# Mutations in a nanobody directed at a bacterial dodecin domain

The nanobody covered an exposed β-strand of a bacterial dodecin domain-containing protein, one face of the adjoining helix and part of a neighbouring pair of strands. All structures and binding effects described here were computed, and none was measured.

Target sequence: MTIARVTEISATSPDSFDDAAKQGIERASKTLRGIKSAWIKDQNVMVEDGKITEFKVNLSVTFVLDD

Starting nanobody: DVQLVESGGGLVQAGGSLRVSCAASGRTSSILTMGWFRQAPGKEREFVAAIKWSDGSTYYADSVKGRFTISRDSAKNTVYLQMNSLKPEDTAVYYCAAADFSYDGGYLPEDFYDYWGQGTQVTVSS

Structure prediction before any mutation:
Amino acid sequence: MTIARVTEISATSPDSFDDAAKQGIERASKTLRGIKSAWIKDQNVMVEDGKITEFKVNLSVTFVLDD
Amino acid sequence: DVQLVESGGGLVQAGGSLRVSCAASGRTSSILTMGWFRQAPGKEREFVAAIKWSDGSTYYADSVKGRFTISRDSAKNTVYLQMNSLKPEDTAVYYCAAADFSYDGGYLPEDFYDYWGQGTQVTVSS
């Protein structure tokens, strides 16, 4: 029997939303075992002098508890 | 790139108070979490406190709860650690750390922090 839990993470990247999500999930995997899926709750950018400087994602991560 | 500079360490008598600070500079818009760690001689570095940059939520190690307070000045990109009721076992080098990541389930393990300061010595004499 498998029990699923949900938690929220955030991550930033100077390159893209895709990279921010990849980095966020990779880091979350060090703490949360059994990550199965995540849905993107928010996407934001930081802007300086009319240029995007950071891409931020907020993810709701679903992970599985053993037993 | 992000640089972190600690200040405010020193020698203090047991039962006394001290405040250390950490100023962040450079690409500070990437930072989502800032925190403090400490390392006593002969021991592994341990978590002390952290603050989530977006909403100011705080997290503390059990050994310091009720005695230490982490706070921030977002206009100056600075975090503070107010240390009250100091004990000799609080003697350590205190490191500021920052991460491009945040997690709602609690504190972040040490290896999640991307940027580290040089440390400031806090010595508590009996």

Numbering is sequential along each chain rather than by an antibody scheme. Mutations and unlabelled residues belong to the binder. Each variant was made from the parent, the best design up to that point.

## Ser102Tyr and Phe112Arg

In CDR3, Ser102 paired through its backbone with target Ser10, while Phe112 lay against target Arg27 and Lys30. The variant was predicted to engage the target far less tightly than the parent and was dropped. No reliable pose emerged. Tyrosine may have crowded the strand pairing, and arginine may have been repelled by the basic helix face.

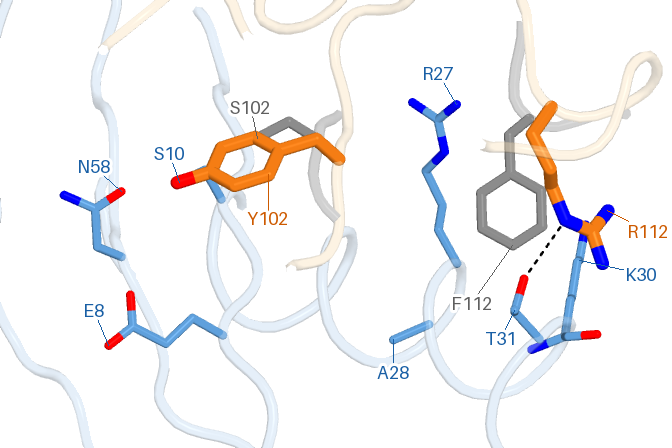
Phe112Arg and Ser102Tyr near target Ser10, Arg27 and Lys30, with old side chains gray, new ones orange and target residues blue. Throughout, dashed lines are the polar contacts of just the one model drawn; the text goes by what most predictions agree on, which may be fewer bonds.

## Phe101Val and Asp104Gly

Phe101 sat between strand and helix, touching target Ile9, Gly24, Arg27 and Ala28; Asp104 paired through its backbone with target Glu8. The pair was likely a large setback, and the parent was kept. The pose was uncertain, but valine probably underfilled the hollow, and glycine may have loosened the loop.

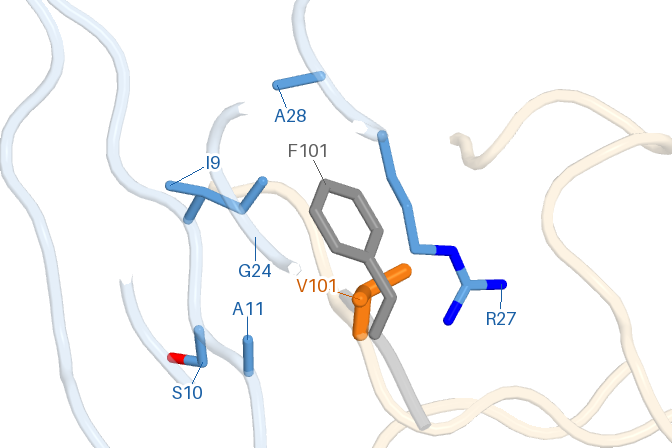
Phe101Val beside target Ile9, Gly24, Arg27 and Ala28.

## Arg27Lys, Tyr103Ile and Asp104Val

Binder Arg27, in CDR1, touched target Pro14 and formed a salt bridge with target Glu54. Tyr103 rested on target Thr7 and Leu32, and Asp104 on target Glu8. Following these mutations, predicted binding was reduced, so none was kept. Without a dependable pose, the loss could not be assigned to any one change.

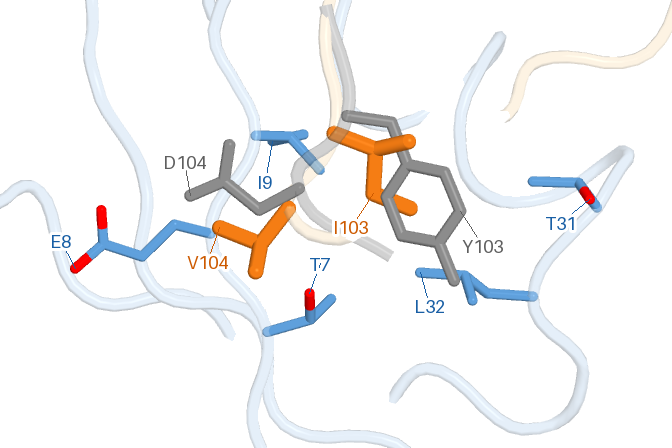
Tyr103Ile and Asp104Val near target Thr7, Glu8 and Leu32.

## Asp100Leu and Phe112Gln

Asp100 paired through its backbone with target Thr12, and Phe112 covered target Arg27 and Lys30. The variant was modelled as neither stronger nor weaker, and the parent stayed. Leu100 preserved the pairing. Gln112 lost the contact with target Lys30 but added hydrogen bonds to target Thr31 and the backbone of target Arg27, suggesting that polar contacts could stand in for the ring.

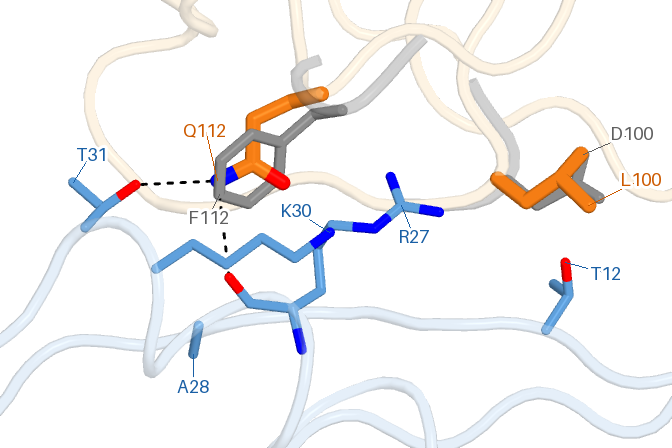
Phe112Gln and Asp100Leu near target Thr12, Arg27 and Thr31.

## Leu32Phe, Gly105Arg and Phe112Leu

Binder Leu32 nestled against target Ser10, Ala11, Thr12 and Lys56. Gly105 grazed target Thr7, and Phe112 lay on the helix. Modelling suggested poorer binding, and the variant was set aside. Its placement was unresolved, although phenylalanine may have been too bulky for the space that Leu32 occupied.

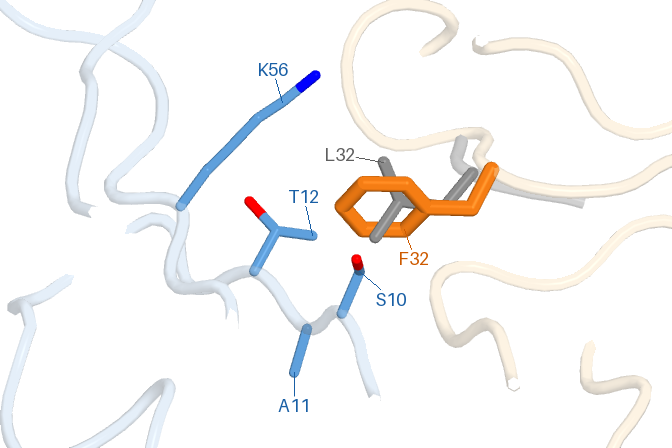
Leu32Phe beside target Ser10, Ala11, Thr12 and Lys56.

## Asp100Ser, Pro109Asn and Asp114Ser

Asp100 paired with target Thr12, Pro109 brushed target Thr31, and Asp114 formed a salt bridge with target Arg27. Predicted affinity stood below that of the parent, which was retained. No firm pose was obtained; removal of the charge at 114 and of the proline's rigidity were plausible causes.

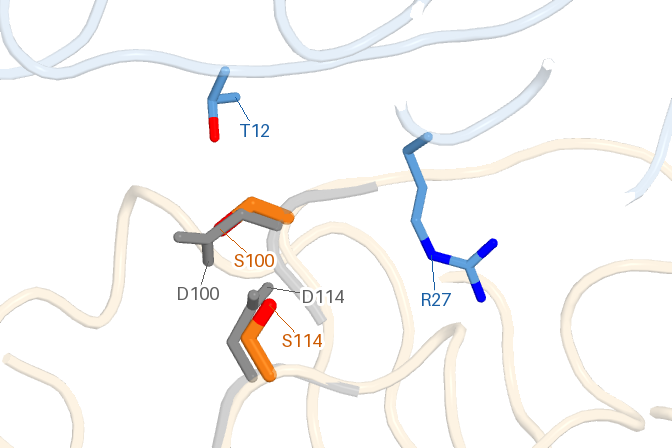
Asp100Ser and Asp114Ser near target Thr12 and Arg27.

## Leu32Asp and Asp104Glu

Binder Leu32 covered target Ser10 through Thr12 and Lys56, while Asp104 lay near the similarly charged target Glu8. The variant was predicted to bind far less tightly and was discarded. It could not be placed reliably. Burying a carboxylate where leucine had packed was probably costly, even near a lysine.

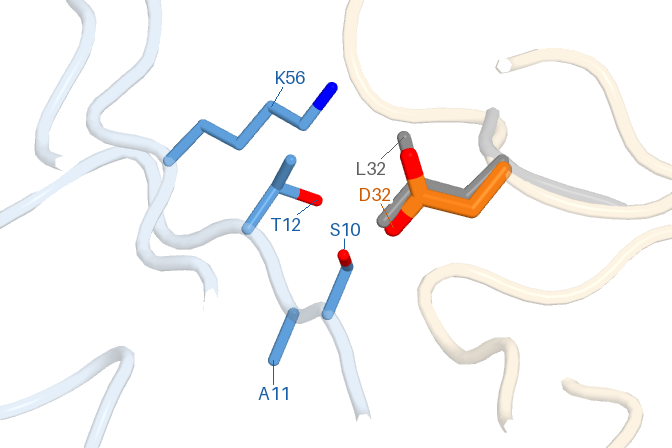
Leu32Asp, laid onto the parent's pose, beside target Ser10, Ala11, Thr12 and Lys56.

## Ser102His and Asp104Asn

Ser102 and Asp104 made backbone hydrogen bonds with target Ser10 and Glu8, respectively. The combination was a predicted setback and was not adopted. The model gave no settled pose. Any relief of charge repulsion at 104 may have been outweighed by the larger side chain at 102.

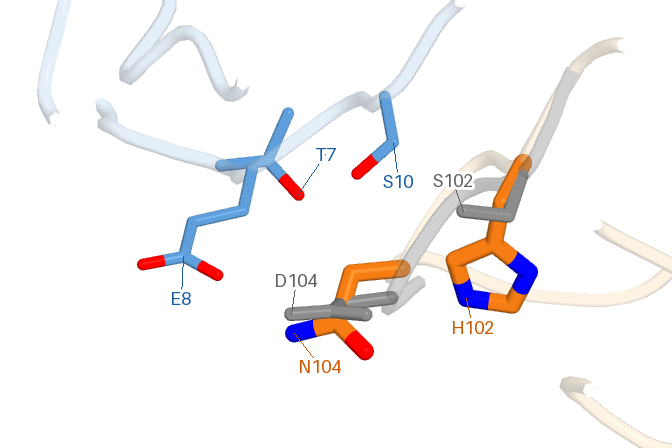
Asp104Asn and Ser102His near target Thr7, Glu8 and Ser10.

## Ser102Val and Asp114Lys

Ser102 paired with target Ser10, and Asp114 countered the charge of target Arg27. Following these mutations, predicted binding was sharply reduced, and the parent remained. The pose was undetermined, but lysine presumably turned an attraction into a repulsion, and branched valine may have fitted poorly.

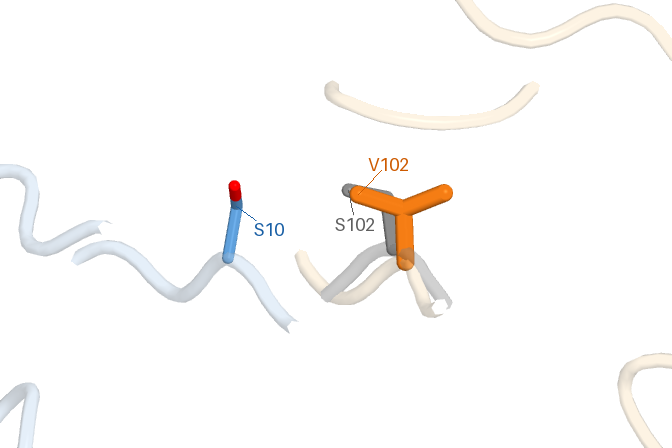
Ser102Val beside target Ser10.

## Asp111Ser and Asp114Gly

Asp111 had no lasting target contact, whereas Asp114 held the salt bridge to target Arg27. The variant was the weaker predicted binder and was not pursued. Although no pose was trustworthy, the result again suggested that the basic helix face favored acidic partners.

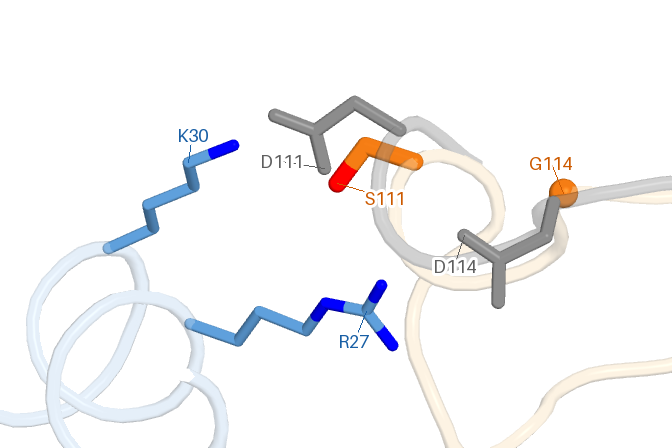
Asp114Gly and Asp111Ser near target Arg27 and Lys30.

## Ser29Thr and Phe101Ile

Ser29, in CDR1, touched target Met46, and Phe101 filled the hollow between strand and helix. The calculations suggested poorer binding, leaving the parent in place. The contacts were uncertain. Isoleucine retained hydrophobicity but probably could not match the reach and flat surface of the ring.

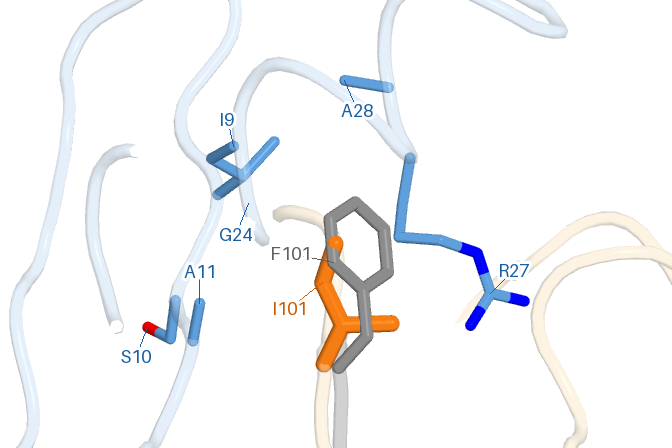
Phe101Ile beside target Ile9, Gly24, Arg27 and Ala28.

## Phe101His, Asp104Asn and Pro109Tyr

Phe101 packed between target Ile9 and the helix, Asp104 paired with target Glu8, and Pro109 skimmed target Thr31. Computed affinity stood far below the parent's, and all three mutations were dropped. No convincing pose was found. A smaller, polar ring probably suited the largely nonpolar hollow poorly, though the other changes may have contributed.

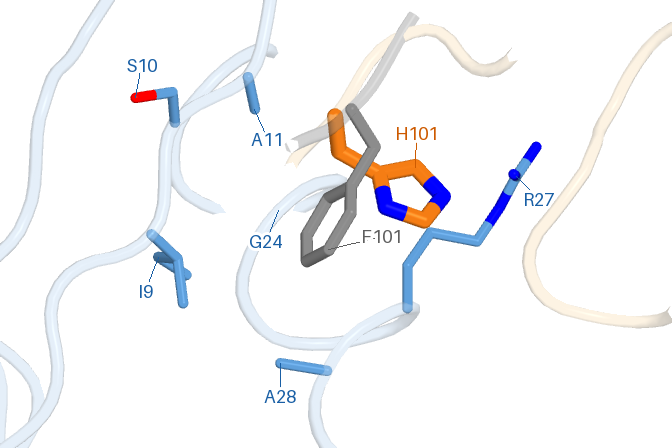
Phe101His beside target Ile9, Gly24, Arg27 and Ala28.

## Ser29Ala, Asp100Arg and Tyr103His

Ser29 touched target Met46, Asp100 contacted target Thr12 through its backbone, and Tyr103 rested on target Thr7 and Leu32. The variant was predicted to engage the target far more tightly and became the parent. Arg100 kept the backbone pairing and added a salt bridge with target Glu54. Ala29 still touched target Met46, His103 packed against target Ile9, and Pro109 settled onto target Thr31. The new charge pair was a plausible source of the gain, but no variant isolated it.

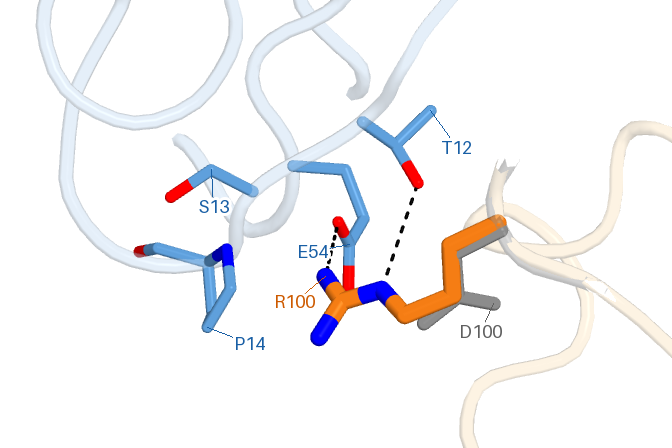
Asp100Arg near target Thr12, Pro14 and Glu54.

## Ala29Tyr, Leu32Trp and His103Ser

Ala29 touched target Met46, binder Leu32 lay on target Ser10 through Thr12 and Lys56, and His103 met target Ile9. The set was likely a large setback and was not carried forward. The pose was unreliable. Tryptophan may have overfilled the site at 32, while serine may have been too short at 103.

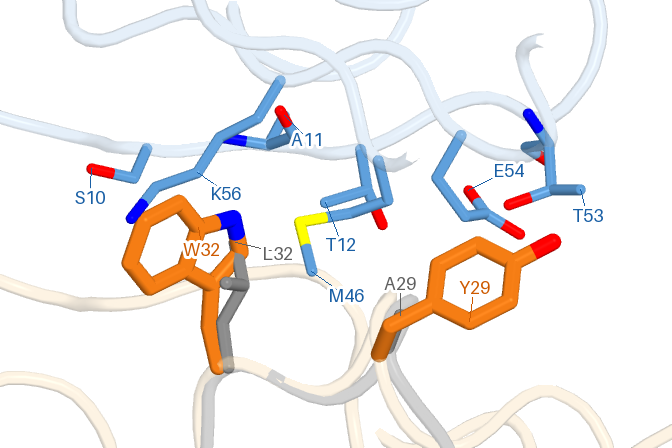
Leu32Trp and Ala29Tyr, laid onto the parent's pose, near target Ser10, Thr12, Met46 and Lys56.

## Ala29Arg and Phe112Thr

Ala29 contacted target Met46, and Phe112 spanned target Arg27, Lys30 and Thr31. Following these mutations, predicted binding was enhanced, and both were carried forward. Arg29 kept its contact and added a hydrogen bond to the backbone of target Val47. Thr112 touched only target Arg27, while Asp111 gained a salt bridge with target Lys30, perhaps because the ring no longer intervened. His103 also came to touch target Leu32.

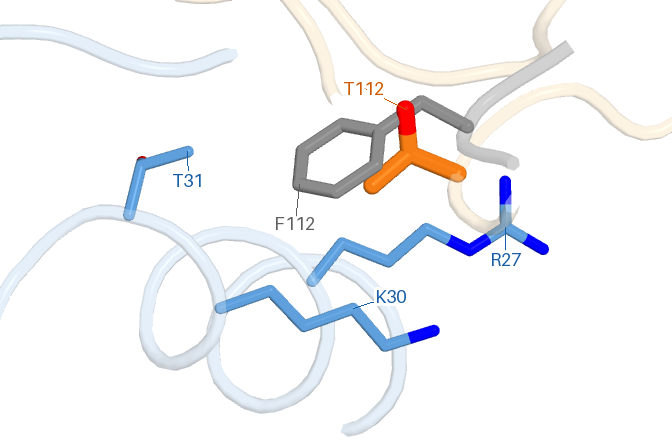
Phe112Thr near target Arg27, Lys30 and Thr31.

## Ala99Ser and His103Gln

Ala99 made no persistent contact. His103 by then hydrogen-bonded to target Thr7 and packed against target Thr7, Ile9 and Leu32. The variant was the stronger predicted binder and replaced the parent. Ser99 hydrogen-bonded to target Arg27, and Gln103 stayed on target Ile9 while moving its hydrogen bond to target Thr31. Both changes may have tied CDR3 more closely to the helix.

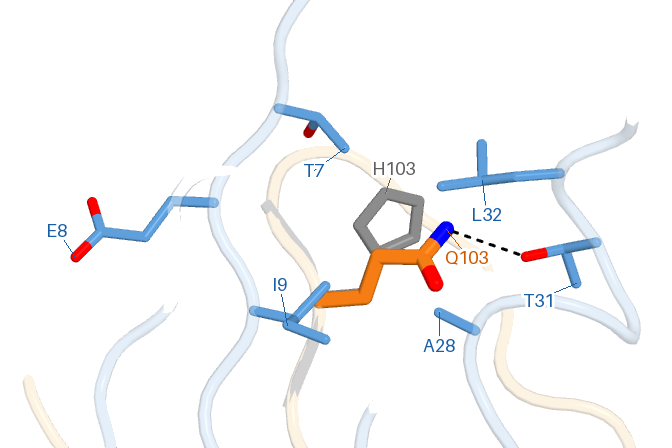
His103Gln near target Thr7, Ile9, Thr31 and Leu32.

## Ser30Arg and Asp104Lys

Ser30 made a backbone hydrogen bond to target Thr12 and touched target Glu54; Asp104 remained beside target Glu8. Modelling suggested poorer binding, so the parent was kept. Arg30 formed a salt bridge with target Glu54, but Arg100 lost its own, along with its packing against target Pro14. Lys104 kept the backbone pairing without bridging to target Glu8. Arg30 probably competed with Arg100, and new contacts from Arg29 to target Glu48 and from Arg100 to target Gln23 apparently did not compensate.

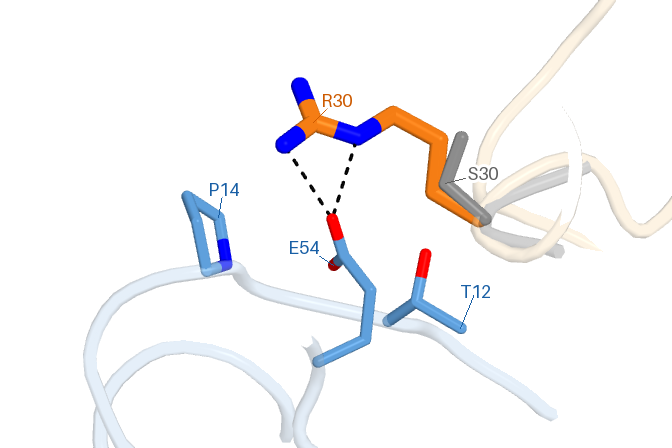
Ser30Arg near target Thr12, Pro14 and Glu54.

## The resulting design and what the target favored

The best design carried Ser29Arg, Ala99Ser, Asp100Arg, Tyr103Gln and Phe112Thr. It was predicted to bind far better than the starting nanobody, with a confidently modelled interface.

Final sequence: DVQLVESGGGLVQAGGSLRVSCAASGRTRSILTMGWFRQAPGKEREFVAAIKWSDGSTYYADSVKGRFTISRDSAKNTVYLQMNSLKPEDTAVYYCAASRFSQDGGYLPEDTYDYWGQGTQVTVSS

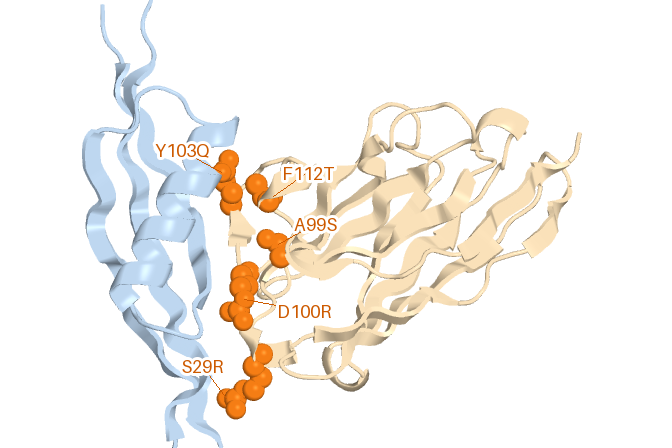
The whole final complex, with the target pale blue, the binder pale orange and side chains that differ from the start as orange spheres.

The predictions favored a CDR3 strand paired through positions 100, 102 and 104 with target Thr12, Ser10 and Glu8, supported by hydrophobic packing from Phe101 and binder Leu32. On the acidic side, they favored arginines at 27 and 100 facing target Glu54, with Arg29 reaching target Met46 and Val47. On the helix, they favored Asp114 and Asp111 opposite target Arg27 and Lys30, with neutral polar side chains at 99, 103 and 112.

The predictions argued against smaller or polar residues at 101, bulk or charge at 32, enlarging Ser102, removing the acid at 114 and crowding target Glu54 with another arginine. Every variant that replaced Asp104 also fared worse, despite the neighbouring like charge, which the contacts did not explain. Because mutations were always combined, each of these preferences remained an inference.